The target is a lactoylglutathione lyase-like lyase from Pseudomonas.

Target sequence: MIGYVMIGSNDIKKSRRFYDPLMKFLGAAPKATASDERVAYVPAGGSPVLALTRPYNGEPASAGNGTMIALPVASRSLVEEAYALVLSLGAVDDGAPGVRSDGVNSFYSCYFRDTVGNKLCICHFG

Starting minibinder sequence: GWEDVDFESMSEEELVAAFEELLRLIPEQAEGARRAFREARRKIRDPEARKRWMRAFIRAFVRVYLN

Predicted complex (target, then binder):
Amino acid sequence: MIGYVMIGSNDIKKSRRFYDPLMKFLGAAPKATASDERVAYVPAGGSPVLALTRPYNGEPASAGNGTMIALPVASRSLVEEAYALVLSLGAVDDGAPGVRSDGVNSFYSCYFRDTVGNKLCICHFG
Amino acid sequence: GWEDVDFESMSEEELVAAFEELLRLIPEQAEGARRAFREARRKIRDPEARKRWMRAFIRAFVRVYLN
């Protein structure tokens, strides 16, 4: 079980323009620190699931090669809705919704990169 | 409300009209949303795939901006 995922950002306000609508679609609201250097996304009645931060080591944030964050949704139609939403928010298309297999599991998913190159997936097992 | 709209029965032109009505309710997002909607319509050549995308786009905006 994953507690939460952290994404580095060089411009929190810009990253929020992408992630605030996406995370609201997924049912999570932003909670920003007073300095606006960190934002956590929290589902109603829950704990943080995803957060944005300036990197603590002071170096520029970069996308991790070989890392992908998969975010589950309750239906195939929600995968299609999320895909349309993220493209409208400036995501780079990396795979339209469709059935996929990793050799073990079969699922319905789409893939994209956020505005700074982090790879994400919206997926549904069903 | 918007949750009850039968987008599945709509023609492409009806979907455009529904989207424009939606934009009247979210004026701060309207210009950017309209640009994105039109660009994706141009890029998706298959008419049924295009309509499916248009319905998904409208539903996503209802979910995010009208709730």

Every structure and binding outcome here is a computed prediction, and nothing has been measured.

## Round 1: A56M

Problem: Is the A56M variant predicted to strengthen or weaken binding to the target?

Solution: It is predicted to weaken it greatly. In the starting design, which serves as the baseline, Ala56 lies on the binder's third helix and rests against the target's Glu80 and Glu81. With methionine there, the binder has no reliable placement on the target. The longer side chain probably needs more room than this close approach allows, and alanine stays.

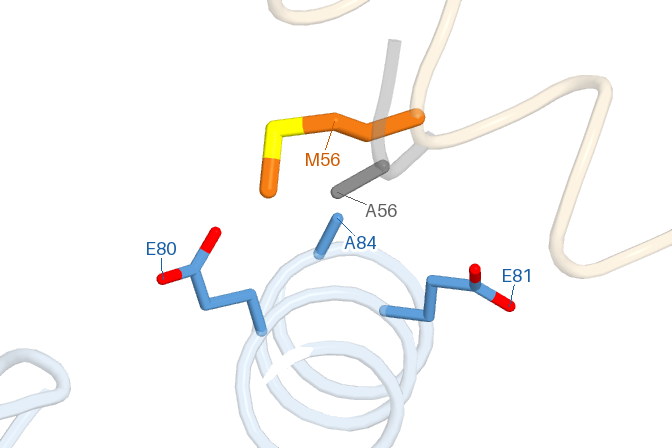
Close-up of A56M, with the old side chain in gray, the new one in orange and target residues Glu80, Glu81 and Ala84 in blue. Here and below, any dashes link polar atoms that lie close in one sampled model; only those that persist from model to model count as bonds in the text.

## Round 2: A56E

Problem: Rate A56E as positive, negative or null for predicted affinity.

Solution: Strongly negative, most likely. Alanine's fit against the target's Glu80 and Glu81 gives way to a complex that cannot be modelled with confidence. Placing an acid beside two acids could cause repulsion, but uncharged methionine fares badly too, so size is the simpler inference. The baseline is unchanged.

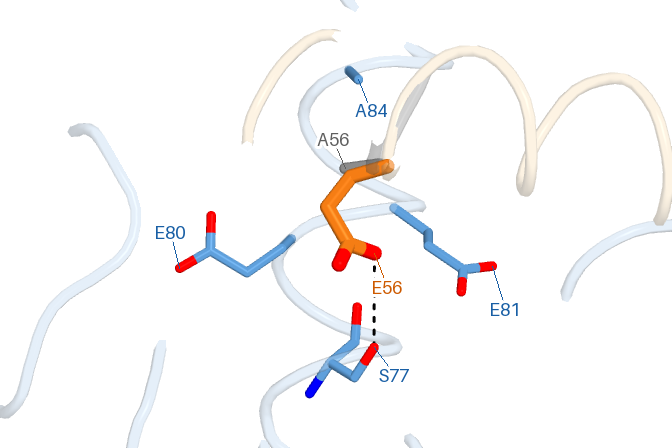
Close-up of A56E with target residues Ser77, Glu80, Glu81 and Ala84.

## Round 3: A56R

Problem: What does A56R do to the binder's modelled affinity for the target?

Solution: It lowers it sharply. Arginine could in principle pair with the target glutamates that Ala56 touches, yet no dependable binding arrangement emerges. Neutral, acidic and basic replacements now share the same fate, which suggests that complementary charge cannot make up for lack of space. Ala56 is retained.

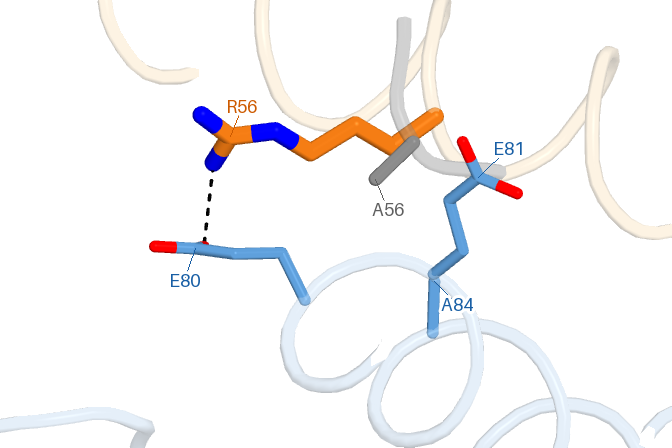
Close-up of A56R with target residues Glu80, Glu81 and Ala84.

## Round 4: W2F

Problem: Say plainly whether W2F is predicted to help or harm binding.

Solution: Neither, really. Trp2 sits in a loop at the binder's N-terminus and makes no consistent contact with the target, and the same is true of phenylalanine. Exchanging aromatic rings outside the interface appears to matter little, so the baseline keeps tryptophan.

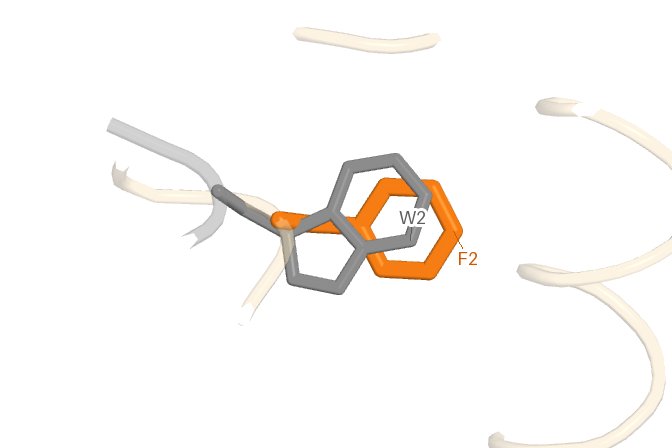
Close-up of W2F, with no target residue near enough to be drawn.

## Round 5: I58G

Problem: Your budget covers only variants predicted to improve binding. Does I58G qualify?

Solution: It doesn't; predicted binding falls steeply. The binder's Ile58, on helix 3, does not consistently touch the target, yet the glycine variant cannot be placed reliably. Interface contacts do not explain this. Glycine removes a hydrophobic side chain and makes the backbone more flexible, so it may destabilize the helix that carries most of the binding residues. Isoleucine stays.

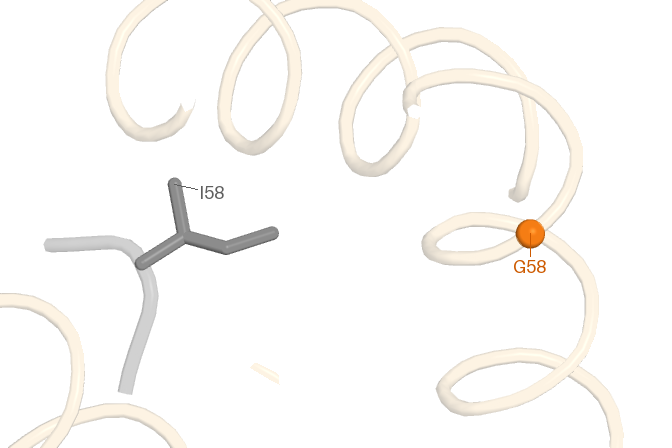
Close-up of I58G, with the variant laid onto the earlier design's pose and no target residue near enough to be drawn.

## Round 6: R52K

Problem: Is the R52K variant expected to keep, gain or lose binding to the target?

Solution: It is likely to keep it. Arg52, on binder helix 3, lies against the target's Glu80. Lysine preserves that contact and forms a salt bridge with the same glutamate. Either long, positively charged side chain seems to suit this acidic neighbor, and with no clear gain the baseline keeps arginine.

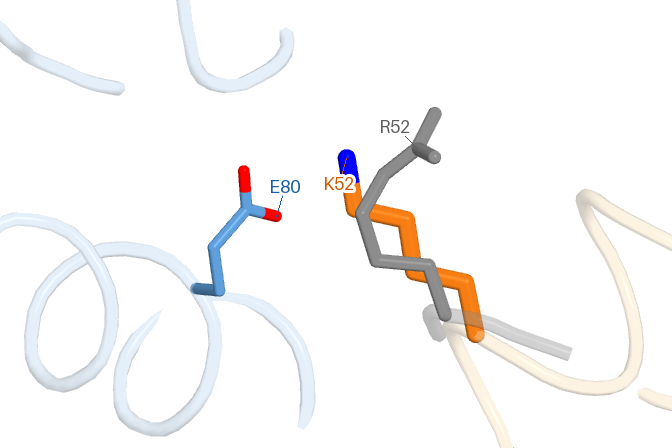
Close-up of R52K with target residue Glu80.

## Round 7: R63Q

Problem: Is R63Q predicted to strengthen or weaken binding?

Solution: It is predicted to weaken it severely. From binder helix 3, Arg63 leans on the target's Phe25 and forms a salt bridge with its Glu81. With glutamine, the binder's position becomes uncertain. A shorter, neutral side chain cannot supply the charge pair and may also fall short of the aromatic ring. The substitution is dropped.

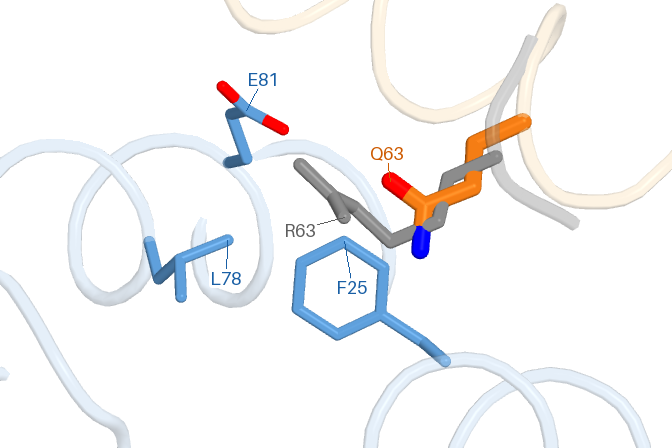
Close-up of R63Q with target residues Phe25, Leu78 and Glu81.

## Round 8: V64A

Problem: Rate V64A as positive, negative or null for computed affinity.

Solution: Negative, most likely. Val64, late in binder helix 3, nestles among the target's Pro21, Phe25 and Leu85 and makes a backbone hydrogen bond to its Lys24. Alanine still meets Pro21 and Leu85 but loses Phe25 and that bond.

Elsewhere, binder Asn67 loses its own backbone hydrogen bond to Lys24, and binder Ala56 parts from target Glu80. New contacts from binder Arg63 to target Leu78 and from binder Tyr65 to target Pro21 do not compensate. A methyl group probably underfills this hydrophobic patch, and valine stays.

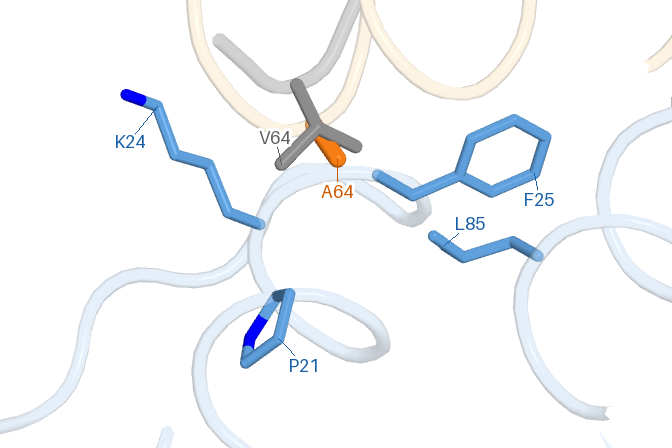
Close-up of V64A with target residues Pro21, Lys24, Phe25 and Leu85.

## Round 9: A60T

Problem: What does A60T do to the binder's predicted affinity?

Solution: It lowers it a great deal. The binder's Ala60 sits one helical turn beyond Ala56 and touches the target's Glu81. Threonine leaves no trustworthy model of the complex. It branches close to the backbone and favors helices less than alanine does, so it may crowd the interface or strain the helix. The baseline stands.

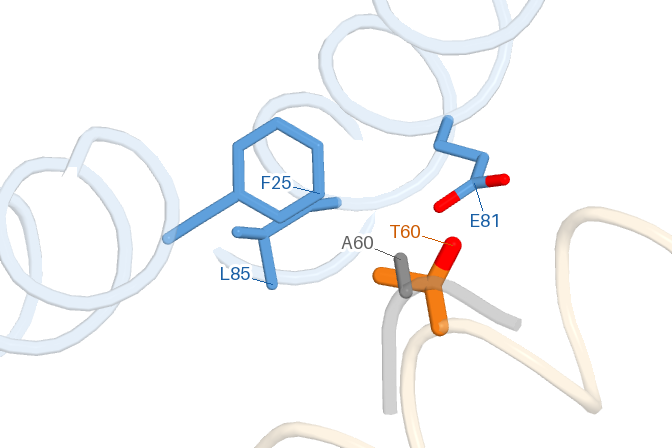
Close-up of A60T with target residues Phe25, Glu81 and Leu85.

## Round 10: F61L

Problem: In plain terms, is F61L expected to help or harm binding?

Solution: It is expected to help, and by a wide margin. Phe61, on binder helix 3, contacts the target's Ser88, whereas leucine has no lasting contact with the target. Meanwhile, binder Arg63 picks up target Leu78, and binder Val64 loses target Leu85.

These contacts do not readily explain the gain. Perhaps a bulky ring beside a small polar serine is an obstacle, and leucine lets the helix settle better while remaining hydrophobic. The F61L variant becomes the baseline.

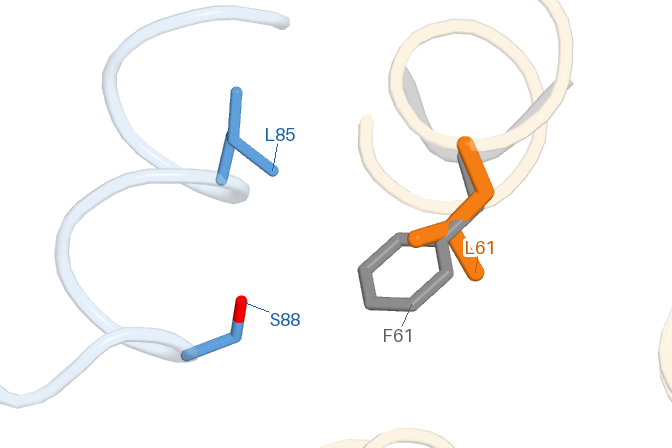
Close-up of F61L with target residues Leu85 and Ser88.

## Round 11: W53M

Problem: You can afford only variants with better predicted binding. Does W53M qualify?

Solution: It qualifies; predicted binding rises greatly. In the baseline, Trp53 on binder helix 3 touches the target's Ala84. Methionine instead reaches the target's Tyr83 and Pro97, and its flexible, unbranched chain plausibly fits against those rings better than a rigid indole can.

On binder helix 2, Lys43 gains a salt bridge with target Asp93, and Ala36 moves from target Ser88 to Leu87. Binder Val64 regains target Leu85, while binder Phe57 and Arg63 let go of target Ser88 and Leu78, respectively. The benefit may come partly from this wider adjustment. The baseline is now W53M/F61L.

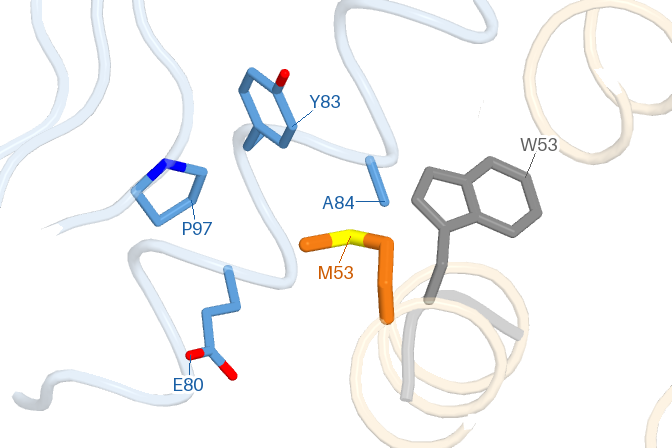
Close-up of W53M with target residues Glu80, Tyr83, Ala84 and Pro97.

## Round 12: A56V

Problem: Should the A56V variant be expected to keep, gain or lose binding?

Solution: It is likely to lose a great deal. Binder Ala56 touches both Glu80 and Glu81 of the target, but valine holds only Glu81, and the binder shifts. Binder Lys43 loses its salt bridge to target Asp93, and binder Arg52 leaves Glu80. Binder Ala36 trades target Leu87 for Tyr83, while binder Ala33 and Met53 find Leu87 and Glu80, respectively. Even modest extra bulk at position 56 appears to push the helix out of place, so alanine stays.

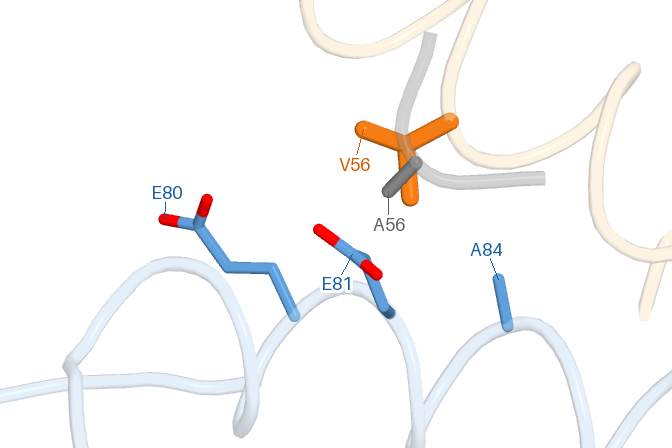
Close-up of A56V with target residues Glu80, Glu81 and Ala84.

## Round 13: R63L

Problem: Is the R63L variant predicted to bind more strongly or more weakly?

Solution: It is predicted to bind far more weakly. Leucine keeps neither arginine's contact with target Phe25 nor its salt bridge to target Glu81. The binder moves, bringing its Phe57 to target Tyr83 and Leu87 and its Met53 from target Pro97 to Glu80. Binder Lys43 and Ala56 separate from target Asp93 and Glu80, respectively. Taken with the glutamine result, this suggests that position 63 needs arginine's reach and charge. The baseline is unchanged.

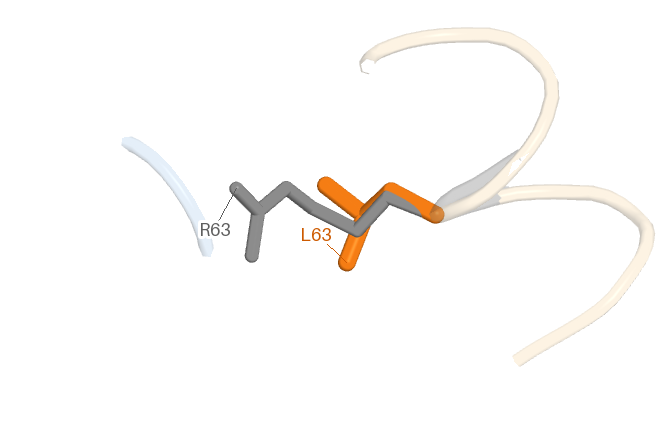
Close-up of R63L, with the old binder laid onto the new pose and no target residue near enough to be drawn.

## Round 14: M53I

Problem: Rate M53I as positive, negative or null for modelled affinity.

Solution: Negative, most likely. Binder Met53 lies against the target's Tyr83 and Pro97, while isoleucine meets only the target's Glu80. The two side chains are similar in size and both hydrophobic, so shape is the probable difference, with the shorter, branched isoleucine unable to extend to the rings. Methionine is retained.

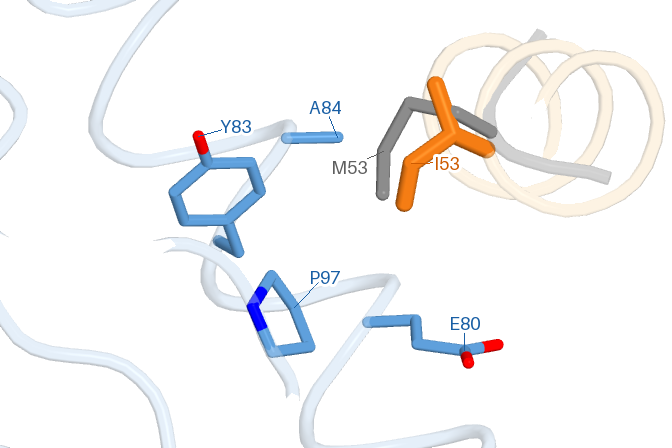
Close-up of M53I with target residues Glu80, Tyr83, Ala84 and Pro97.

## Round 15: F57R

Problem: What does F57R do to the binder's expected affinity?

Solution: It lowers it drastically. Phe57, on binder helix 3, covers the target's Ala84, and the arginine variant finds no convincing position on the target. An alanine methyl group offers nothing to a charged side chain, so the substitution probably exchanges useful hydrophobic contact for the cost of burying a charge. Phenylalanine stays.

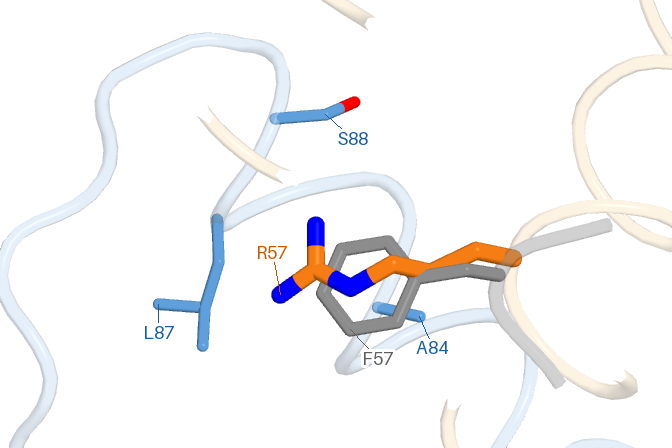
Close-up of F57R with target residues Ala84, Leu87 and Ser88.

## Round 16: M53F

Problem: State plainly whether M53F helps or harms predicted binding.

Solution: It harms it badly. Phenylalanine keeps methionine's contact with target Tyr83 but exchanges target Pro97 for Ala84 and Leu87. Binder Ala36 and Phe57 return to target Ser88, as they lie when position 53 is tryptophan. Binder Ala36 also leaves Leu87, binder Tyr65 leaves target Pro21, and the salt bridge from binder Lys43 to target Asp93 breaks.

Of the side chains tried here, only methionine reaches Pro97, which supports the inference that a slender, flexible chain fits best. The baseline stands.

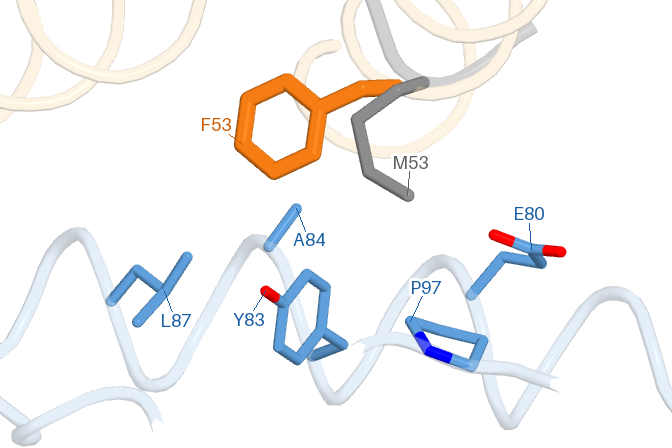
Close-up of M53F with target residues Glu80, Tyr83, Ala84, Leu87 and Pro97.

## Round 17: A56K

Problem: Funds stretch only to variants expected to bind better. Does A56K qualify?

Solution: It doesn't; predicted binding drops a long way. Lysine keeps alanine's contacts with target Glu80 and Glu81, and adds a salt bridge to Glu80 and a hydrogen bond to target Ser77. However, binder Arg52 loses both its packing and its own salt bridge with Glu80, and binder Met53 loses target Pro97. The larger residue seems to make its new bonds at its neighbors' expense, and Ala56 remains.

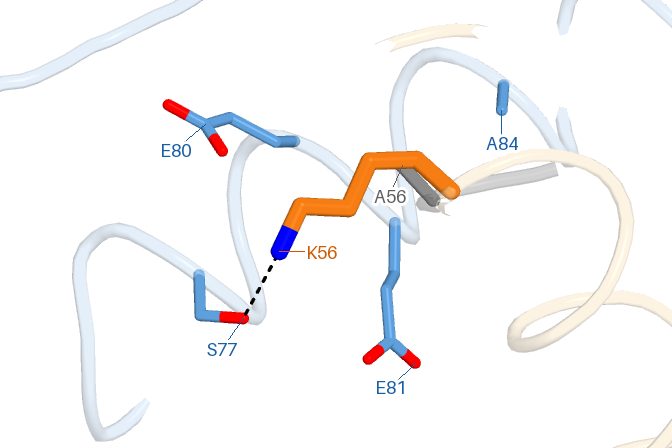
Close-up of A56K with target residues Ser77, Glu80, Glu81 and Ala84.

## Round 18: V64F

Problem: Is the V64F variant expected to keep, gain or lose binding?

Solution: It is likely to lose heavily. Binder Val64 fits against target Pro21, Phe25 and Leu85, with a backbone hydrogen bond to target Lys24. Phenylalanine retains only Pro21, which binder Tyr65 no longer touches. With alanine apparently too small and phenylalanine too large, this patch seems to prefer a medium-sized hydrophobic group. Valine stays.

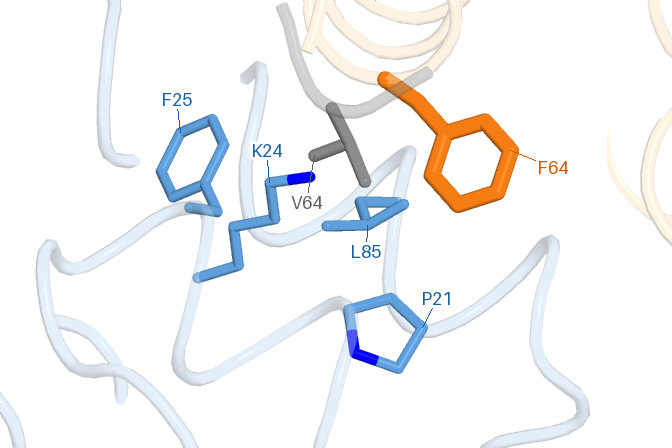
Close-up of V64F with target residues Pro21, Lys24, Phe25 and Leu85.

## What this target wants

The best design overall is W53M/F61L, which is predicted to bind far better than the starting design and has a confidently modelled interface.

Final sequence: GWEDVDFESMSEEELVAAFEELLRLIPEQAEGARRAFREARRKIRDPEARKRMMRAFIRALVRVYLN

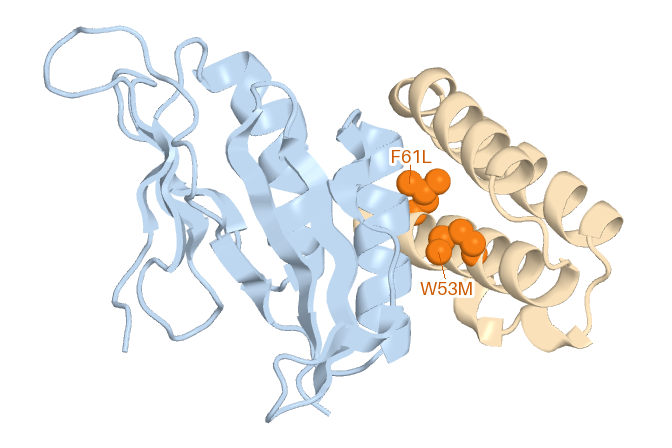
The whole final complex, with the target in pale blue, the binder in pale orange and the W53M/F61L side chains as orange spheres.

The predictions favor an interface carried by binder helix 3, with hydrophobic side chains matched to the local shape of the target. They favor flexible methionine at position 53 against target Tyr83 and Pro97, phenylalanine at 57 over target Ala84, and valine at 64 against target Pro21, Phe25 and Leu85. At binder position 61 they prefer leucine to phenylalanine, even though leucine makes no consistent contact.

Around the target's acidic Glu80 and Glu81, they favor small alanines at binder positions 56 and 60, flanked by long, positive side chains: arginine at 63, and arginine or lysine at 52. Binder helix 2 adds Lys43 paired with target Asp93 and Ala36 against target Leu87, though no substitution tests either directly.

The predictions argue against enlarging the binder's Ala56 or Ala60, even when the new residue at 56 offers a salt bridge. They also disfavor branched or aromatic residues at 53, arginine at 57, glycine within the helix at 58, a neutral residue at 63, and a much smaller or larger side chain at 64.